How does an antibody grip a surface built largely from strands? This site on a magnesium transporter from Verrucomicrobiales mixes aromatic and aliphatic side chains with charges and polar backbone groups, so a binder has to cover greasy patches while replacing the hydrogen bonds that water would make. All structures and binding outcomes here are computed predictions, not measurements.

Target: MPSLEAPSDKPYPFVYFITIKNNSNQKVKIFGRKWILTSKDGQKLVVEGEGVVGQFPEILAGEEFNYNSYHVISCDSQVGGAFFGETNNGIPIYTKIPSFELTIPKWA

Starting antibody Fv: VH: QVQLVQSGAEVKKPGSSVKVSCKASGGSFSSDDHMISWVRQAPGQGLEWMGGITPYIDITNYAQKFQGRVTITADESTSTAYMELSSLRSEDTAVYYCARDAGNFSFYVWGQGTTVTVSS VL: DIQMTQSPSSVSTSVGDRVTITCRASQDIKNALAWYQQKPGKAPKLLIYDASNLFSGVPSRFSGSGSGTDFTLTISTLQPEDFATYYCQQGISLPLTFGGGTKVDIK

A model of the two together, with the target as the first chain:
Amino acid sequence: MPSLEAPSDKPYPFVYFITIKNNSNQKVKIFGRKWILTSKDGQKLVVEGEGVVGQFPEILAGEEFNYNSYHVISCDSQVGGAFFGETNNGIPIYTKIPSFELTIPKWA
Amino acid sequence: QVQLVQSGAEVKKPGSSVKVSCKASGGSFSSDDHMISWVRQAPGQGLEWMGGITPYIDITNYAQKFQGRVTITADESTSTAYMELSSLRSEDTAVYYCARDAGNFSFYVWGQGTTVTVSS
Amino acid sequence: DIQMTQSPSSVSTSVGDRVTITCRASQDIKNALAWYQQKPGKAPKLLIYDASNLFSGVPSRFSGSGSGTDFTLTISTLQPEDFATYYCQQGISLPLTFGGGTKVDIK
């Protein structure tokens, strides 16, 4: 591991791999995402964005969309969120993402 | 459609500093945790990432090569990012681009580039 | 830092040819690779993200493949507007790093 002189809680981008699976019987279009990052001291950061990877994916019934994403964090955090969009009939949807932990690597 | 418009070309002497601006239009930095990056390209050379800022949380990351000479900032009220490079040398002659990634470190929007020439 | 080694550095070719450009990462970057096209005097333009995904508006003659350390950009039938320099870039960790470029010139 490389040795760096730095504070223990350095900003660090975590890259993760996302799969959005359409388990419904209708085509869905994803308009956006909302992420909630909760640091271990209880502070919350809410991030909302239009689209996914600069696009608005349409996912056929039973199919999936895969993409990479990152979040920049300054301390250990719990991450949750949701995607929102609509069916081909215009019915609004959102799908909650199970929460997971991001832990900043310790060097040396 | 989001566009990035950069400040104009600069001619600088060695040892001085340059500050390049990058204004986003058709979008905003404030609700997005995606990085605005600075990438440079010396004449006839490839692309080099210098660093970036995540404006929503005001966190910067720098390539170690530029640590100590580069300062990247953002003004969310004007949707403008800035890159300042100090202690300029002739090797810093390059086109400097700002770029916005799609949330996966793939740069889908680029500024037009700002030529910085460092000469005596 | 992750080194990105791109080959060839240049290729002379003709309209209609298939062009293959390779990119090798010094360590596993999974599928976190982008491909860019750059024409003289212009900013780079994103072609492929996440190794194989065609970005919106990019012609289908462009395709990307690979994972781990070895990646390929293919132009199936070269068009006159495809003469440009192409760069790969890893997006798995900072600092973000680019390949050295491949110049595609008319023969």
């Amino acid at each position: 591991m490389p040795s760096l002189e730095a504070p223990s809680d350095k900003p660090y981008p975590f890259v993760y791999f996302i799969t959005i699976k359409n388990n419904s019987n209708q085509k869905v279009k994803i308009f956006g995402r909302k992420w909630i990052l909760t640091s271990k001291d209880g502070q919350k950061l809410v991030v909302e964005g239009e689209g996914v990877v600069g696009q608005f994916p349409e996912i056929l019934a039973g199919e999936e969309f895969n993409y990479n994403s990152y979040h920049v964090i300054s301390c250990d955090s719990q991450v949750g969120g949701a995607f929102f969009g609509e069916t081909n009939n215009g019915i609004p949807i959102y799908t909650k993402i199970p929460s997971f932990e991001l832990t900043i690597p310790k060097w040396a | 459609q989001v566009q990035l418009v950069q400040s104009g070309a600069e001619v600088k002497k060695p040892g001085s500093s340059v500050k390049v601006s990058c204004k986003a239009s058709g979008g905003s930095f404030s609700s997005d945790d995606h990085m605005i990056s600075w990438v440079r390209q010396a004449p006839g050379q490839g692309l080099e990432w210098m660093g970036g800022i995540t404006p929503y949380i005001d966190i910067t990351n720098y390539a170690q090569k530029f640590q100590g000479r580069v300062t990247i900032t953002a003004d969310e009220s004007t949707s403008t990012a800035y890159m300042e490079l100090s202690s300029l040398r002739s090797e810093d002659t390059a086109v400097y681009y700002c770029a916005r990634d799609a949330g996966n470190f793939s740069f889908y929007v680029w500024g037009q580039g700002t030529t910085v020439t460092v000469s005596s | 830092d992750i080194q990105m080694t791109q080959s060839p550095s240049s290729v002379s070719t003709s309209v209609g040819d298939r062009v293959t450009i390779t990119c090798r990462a010094s360590q596993d970057i999974k599928n976190a690779l982008a491909w860019y096209q750059q024409k003289p005097g212009k900013a780079p333009k994103l072609l492929i993200y996440d190794a194989s995904n065609l970005f919106s508006g990019v012609p289908s003659r462009f395709s990307g493949s690979g994972s781990g350390t070895d990646f390929t950009l293919t132009i199936s039938t070269l068009q006159p507007e495809d003469f440009a320099t192409y760069y790969c870039q890893q997006g798995i960790s900072l600092p973000l790093t680019f390949g050295g470029g491949t110049k595609v010139d008319i023969k």

Numbering runs sequentially along each chain. Each design modifies the best so far, called the working design. At first this is the starting Fv, which has no reliable predicted pose.

Problem: Is complex formation favoured or disfavoured by heavy-chain I57F and D101F?

Solution: Disfavoured, by prediction. These add aromatic rings to CDR-H2 and CDR-H3 and remove a charge. Neither version docks convincingly, so contacts cannot explain the result.

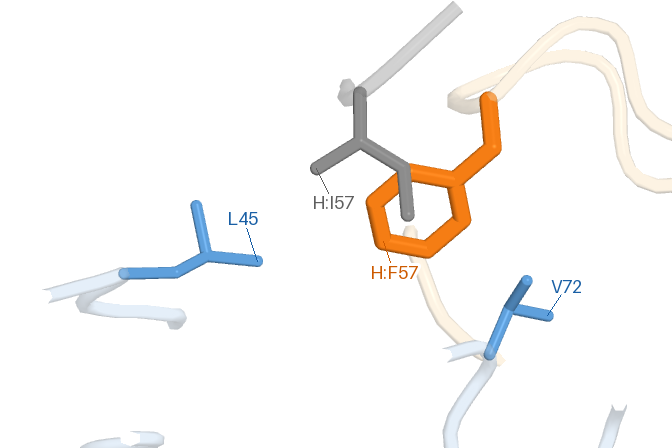
Heavy-chain I57F near target L45 and V72, with the old side chain gray, the new one orange and target residues blue. Throughout, dashed lines are the polar contacts of just the one model drawn; the discussion ignores those that don't recur across predictions.

Problem: Does heavy-chain S31D make the binder stick better?

Solution: No, predicted binding stays roughly where it was. An extra carboxylate in CDR-H1 leaves the pose unresolved, and serine stays.

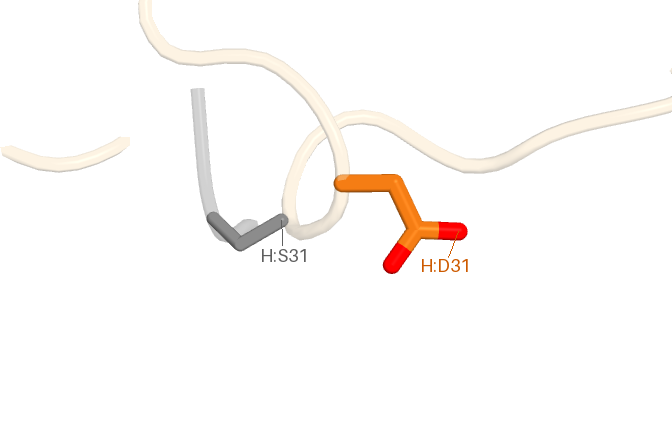
Heavy-chain S31D, with the old binder laid onto the new pose and no target residue close enough to draw.

Problem: Does binding survive heavy-chain G103R with light-chain D50P and L94A intact?

Solution: No, it is predicted to weaken. CDR-H3, CDR-L2 and CDR-L3 change together, with no trustworthy pose to show which matters.

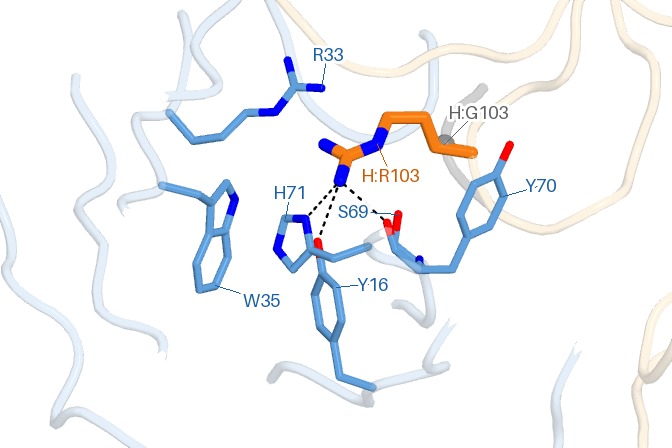
Heavy-chain G103R near target R33, W35, S69 and Y70.

Problem: Up, down or flat: how do heavy-chain Y56R and light-chain N31T affect binding?

Solution: Up, in the prediction, and a credible pose appears. The CDR-H2 arginine, a long hydrogen-bond donor, reaches the backbone of target V46, while the CDR-L1 threonine grazes target F17 and N68. Either could be responsible, and both enter the working design.

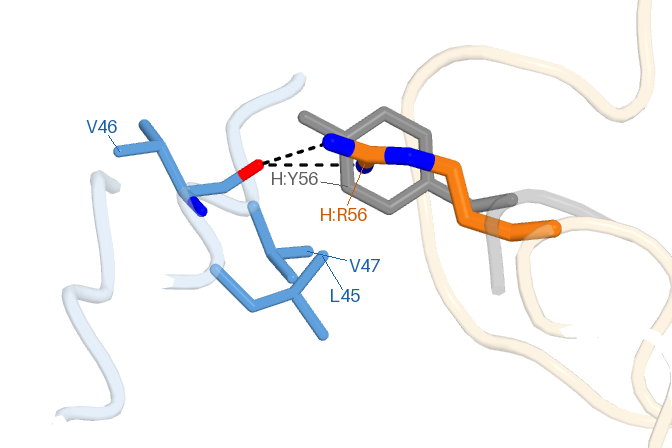
Heavy-chain Y56R beside target L45, V46 and V47.

Problem: Would the binder bind better or worse after heavy-chain D33E and F105M with light-chain L94A?

Solution: Worse, as modelled. Beforehand, heavy-chain D33 in CDR-H1 touches target V47 and hydrogen-bonds to H71. Heavy-chain F105 in CDR-H3 covers target P13, V15 and Y70, and light-chain L94 also meets that proline. With all three changed, the pose becomes uncertain.

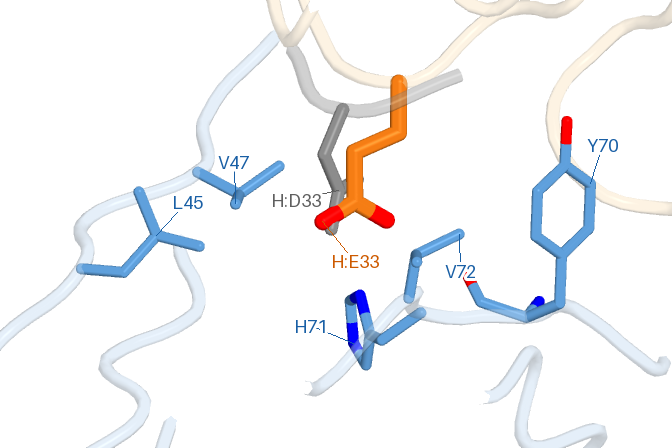
Heavy-chain D33E near target V47, H71 and V72.

Problem: Does heavy-chain F105I favour or disfavour complex formation?

Solution: It is predicted to disfavour it. Isoleucine keeps target Y70 but gives up P13 and V15. Reach may not be the whole explanation, since branching close to the backbone could also sit awkwardly here.

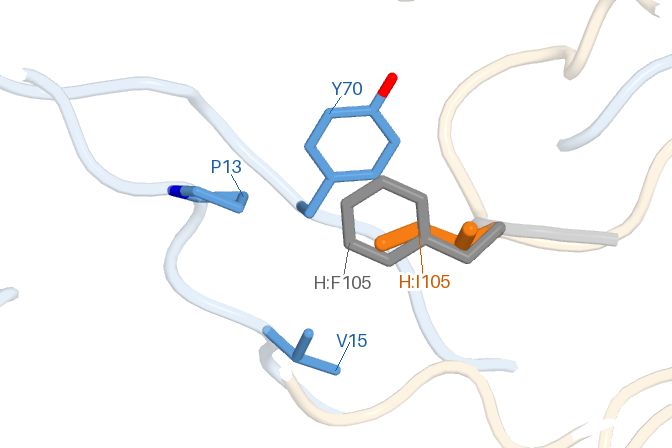
Heavy-chain F105I with target P13, V15 and Y70.

Problem: Does heavy-chain F105W give a better grip?

Solution: No, predicted binding worsens. Tryptophan covers the same three target residues as phenylalanine, but its bulk seems to shift the interface. Heavy-chain D32 gains a salt bridge to target R33, and light-chain Y49 a hydrogen bond to target Q55, while heavy-chain R56 and I59 lose target V46 and V72, respectively.

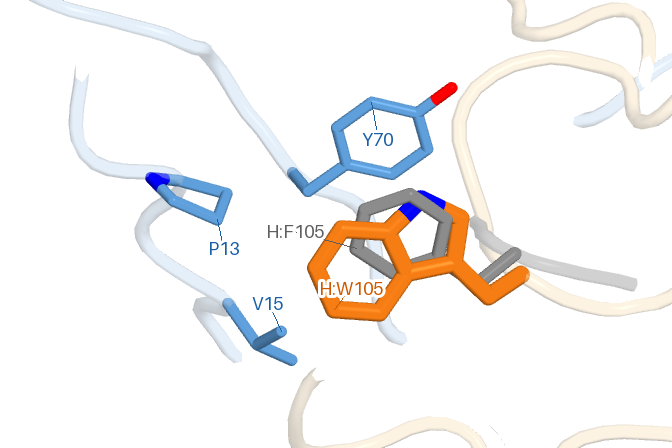
Heavy-chain F105W with target P13, V15 and Y70.

Problem: Does binding come through heavy-chain D32E intact?

Solution: Yes, it is predicted to be about the same. This CDR-H1 aspartate only brushes target R33 and V47, whereas the longer glutamate forms a salt bridge with R33. The cost of stripping water from the charges may cancel their attraction. Aspartate stays.

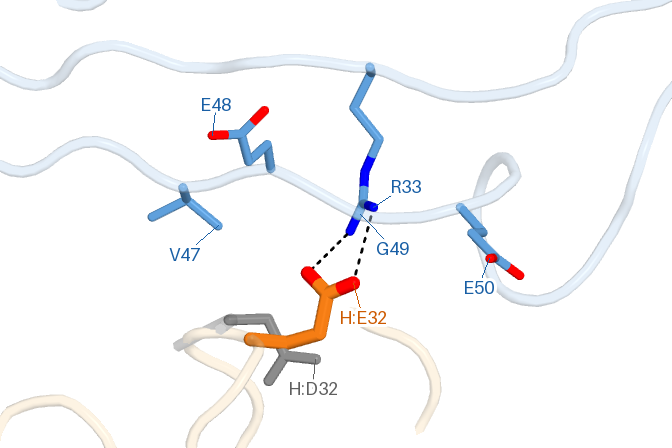
Heavy-chain D32E near target R33, V47 and E48.

Problem: Does heavy-chain G103Y send binding up or down, or leave it flat?

Solution: Sharply down, by prediction. The glycine backbone hydrogen-bonds to target S69 and to the backbone of Y70. With tyrosine, no dependable pose remains, probably because such a close approach leaves no room for a ring.

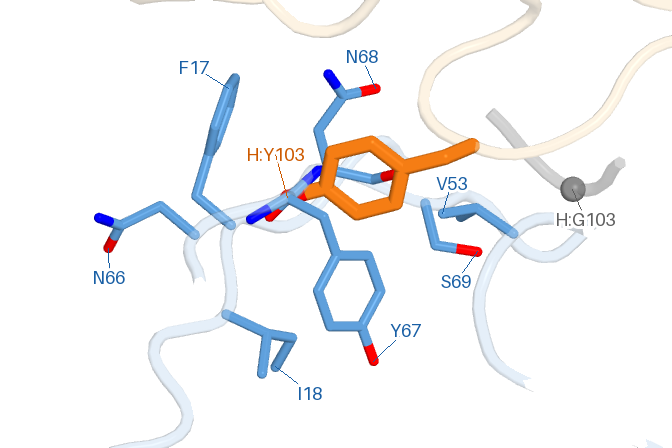
Heavy-chain G103Y laid onto the earlier design's pose, near target Y67, N68 and S69.

Problem: Would binding be better or worse after heavy-chain G103S and F105L with light-chain F55Y?

Solution: Better, as modelled. Serine is small and preserves both backbone hydrogen bonds. Leucine retains only target Y70, and the CDR-L2 tyrosine lies against target Q55 as phenylalanine did. Heavy-chain D33 loses target V47 and H71, and heavy-chain R56 loses its bond to target V46, so the contacts do not readily explain the gain. All three substitutions join the working design.

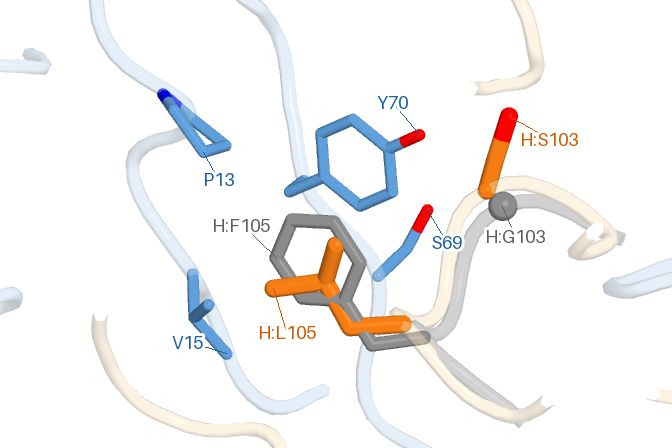
Heavy-chain G103S and F105L with target P13, V15, S69 and Y70.

Problem: Is the complex favoured or disfavoured by light-chain N53Y and L54V?

Solution: Strongly disfavoured, by prediction. In CDR-L2, N53 hydrogen-bonds to the backbone of target N66, while L54 merely skims target Q55. The variant cannot be placed reliably. Losing the amide is a plausible cause, although neither substitution is tested alone.

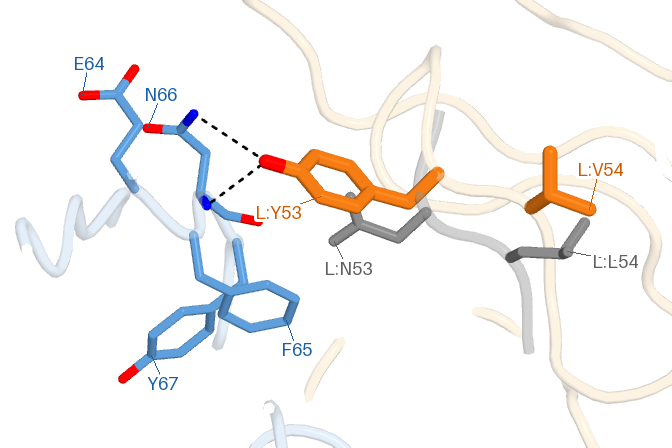
Light-chain N53Y and L54V near target F65, N66 and Y67.

Problem: Do heavy-chain S103L and L105Y with light-chain S56Y make the binder stick better?

Solution: No, predicted binding is far worse. The two heavy-chain positions had held target S69 and Y70, with the CDR-L2 serine just reaching Q55, and now there is no settled pose. Crowding at heavy-chain 103 would fit the G103Y result, but the other substitutions may contribute.

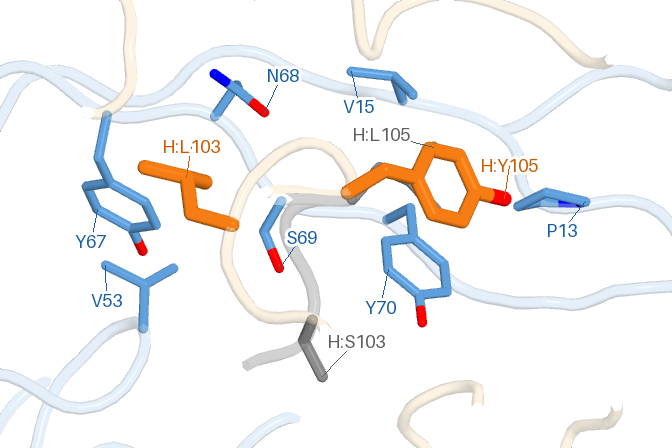
Heavy-chain S103L and L105Y laid onto the earlier design's pose, near target P13, S69 and Y70.

Problem: Does binding survive light-chain L94F intact?

Solution: No, it weakens in the prediction. Leucine nestles against target Y12 and P13, and its backbone hydrogen-bonds to Y12. Phenylalanine keeps only P13, suggesting that the ring displaces the loop. Light-chain D50 and I92 also lose contacts with target Y67 and F17, which heavy-chain gains at target V47 and H71 apparently cannot offset.

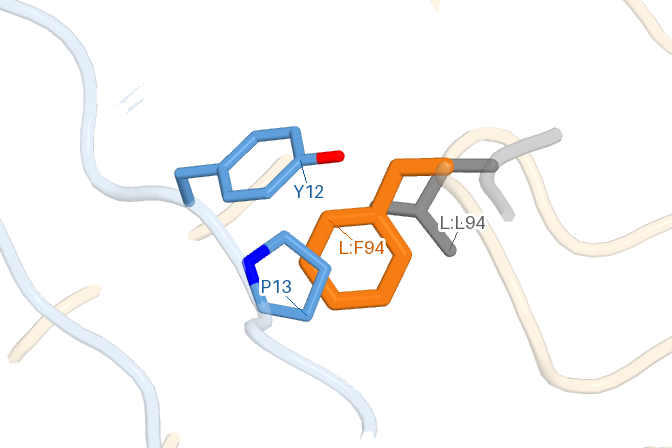
Light-chain L94F beside target Y12 and P13.

Problem: Up, down or flat: what follows heavy-chain L105I with light-chain Y49F and S56Y?

Solution: Predicted binding goes down. Isoleucine adds target P13 to Y70. Light-chain 49, a framework position, loses its hydroxyl and trades target Q55 for Y67 while keeping V53 and F65. Light-chain 56 still only grazes target Q55. Despite new heavy-chain contacts with target N68 and G54, the design falls behind, with no clear culprit.

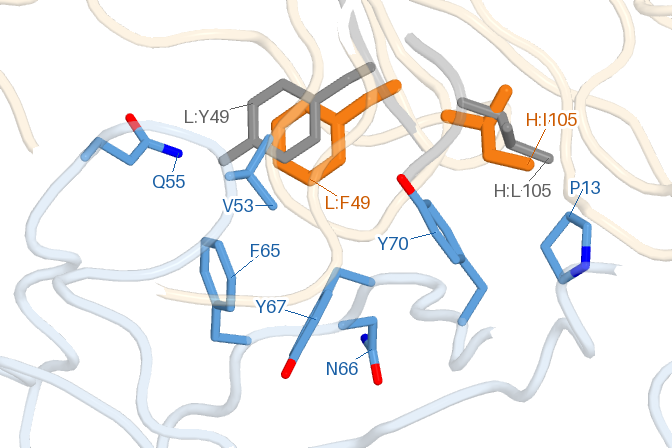
Light-chain Y49F and heavy-chain L105I with target P13, V53, F65, Y67 and Y70.

Problem: Would the binder bind better or worse after heavy-chain D32F?

Solution: Better, by prediction. Where aspartate hardly reached target V47, phenylalanine lies against R33, W35, V47, E48, G49 and H71. Heavy-chain S31 and R56 also gain hydrogen bonds to the target backbone at E48 and V72, respectively. Since glutamate made little difference, this patch seems to reward burial of a ring more than charge pairing. The working design takes F32.

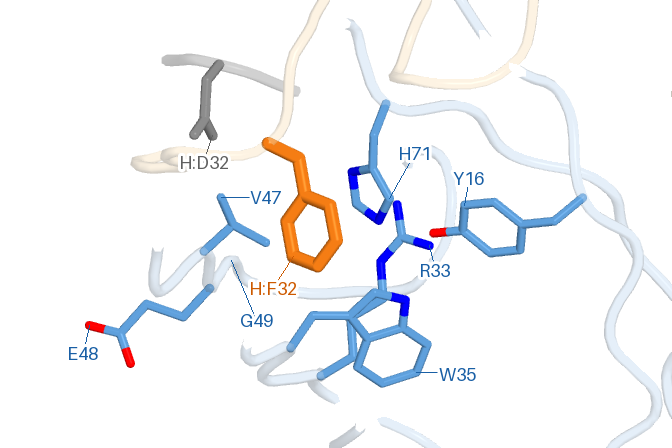
Heavy-chain D32F with target R33, W35, V47, E48, G49 and H71.

Problem: Do heavy-chain I59L and light-chain S93K favour or disfavour the complex?

Solution: They are predicted to disfavour it. The CDR-H2 leucine adds target K10 to P11, while the CDR-L3 lysine loses serine's faint touch on target Y12. Heavy-chain D33, T54 and R56 all lose interactions with target V72, which may be the real cost.

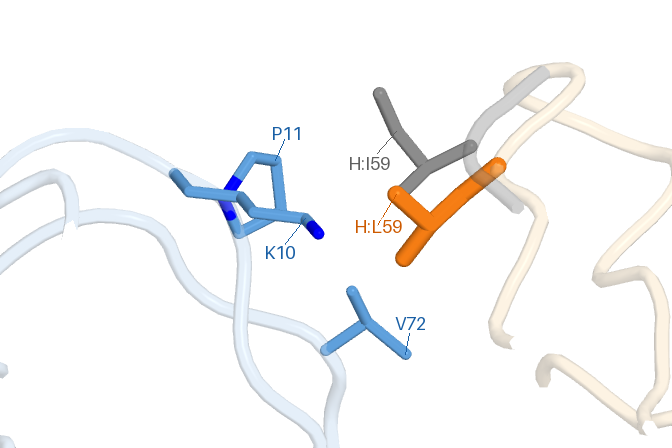
Heavy-chain I59L near target K10, P11 and V72.

Problem: Do heavy-chain L105F and light-chain Y55W tighten the grip?

Solution: No, modelled binding is worse. Phenylalanine regains target P13 and V15, and tryptophan adds G54 to Q55. However, heavy-chain S31 loses its bonds to target E48, and heavy-chain F32 loses target R33. The larger side chains may draw CDR-H1 out of position.

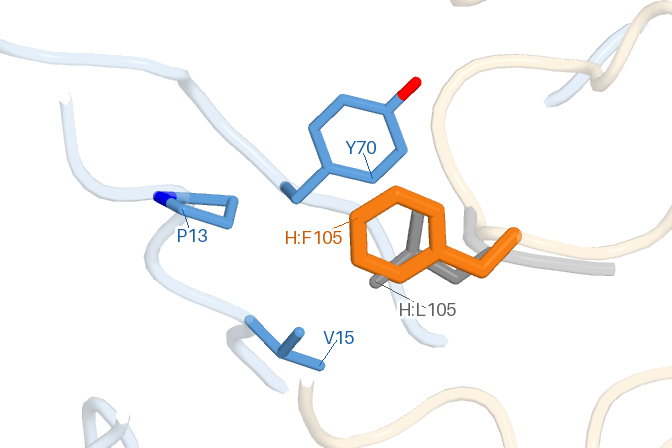
Heavy-chain L105F with target P13, V15 and Y70.

Problem: Does light-chain L94P leave binding intact?

Solution: No, it is expected to weaken. Proline preserves the contacts with target Y12 and P13, so the local picture offers no explanation. Its rigidity may shift the pose: contacts appear at target N68 and Q55, but the heavy chain loses some at target K10, P11 and E48.

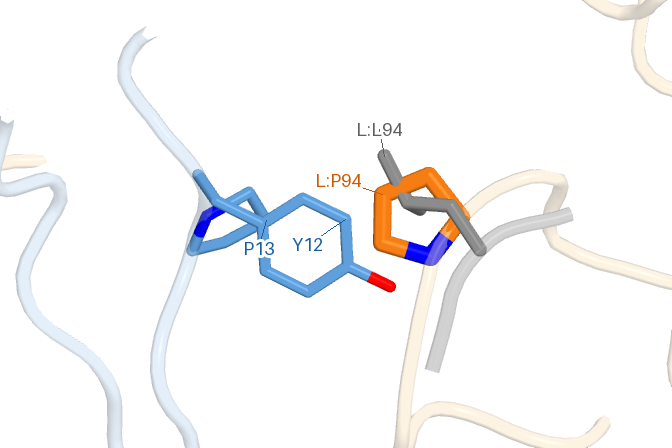
Light-chain L94P beside target Y12 and P13.

The best design overall carries heavy-chain D32F, Y56R, G103S and F105L with light-chain N31T and F55Y. It is predicted to bind far better than the start, with moderate confidence in its interface.

Final Fv: VH: QVQLVQSGAEVKKPGSSVKVSCKASGGSFSSFDHMISWVRQAPGQGLEWMGGITPRIDITNYAQKFQGRVTITADESTSTAYMELSSLRSEDTAVYYCARDASNLSFYVWGQGTTVTVSS VL: DIQMTQSPSSVSTSVGDRVTITCRASQDIKTALAWYQQKPGKAPKLLIYDASNLYSGVPSRFSGSGSGTDFTLTISTLQPEDFATYYCQQGISLPLTFGGGTKVDIK

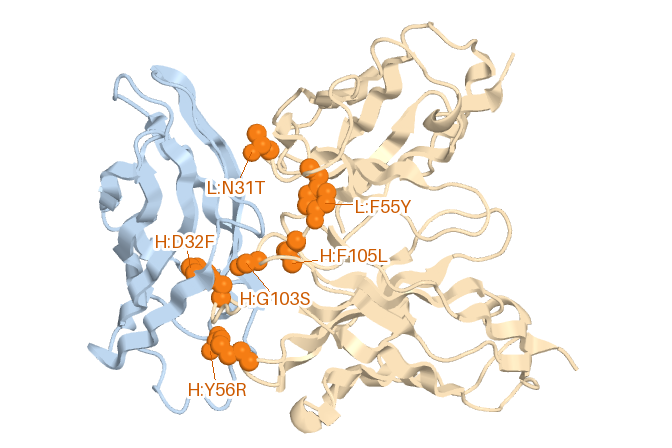
The final complex, with the target pale blue, the binder pale orange and side chains that differ from the start as orange spheres.

So what does this target want? The predictions favour an aromatic ring at heavy-chain 32, against target R33, W35, V47 and H71. That is the only gain traced to a single substitution. They also favour glycine or serine at heavy-chain 103, where the backbone bonds to target S69 and Y70. Heavy-chain R56, donating a hydrogen bond to the target backbone, and heavy-chain L105, resting on target Y70, belong to the preferred combination, though each arrived alongside other changes.

On the light chain, the predictions support keeping L94 against target Y12 and P13, the polar D50 and N53 along the backbone of target Y67 and N66, and the aromatic Y49 and Y55 around target Q55.

They argue against bulk at heavy-chain 103, isoleucine or tryptophan at heavy-chain 105, and phenylalanine or proline at light-chain 94. Extra local contact also looks like a poor trade when it costs hydrogen bonds to the target backbone at E48 or V72.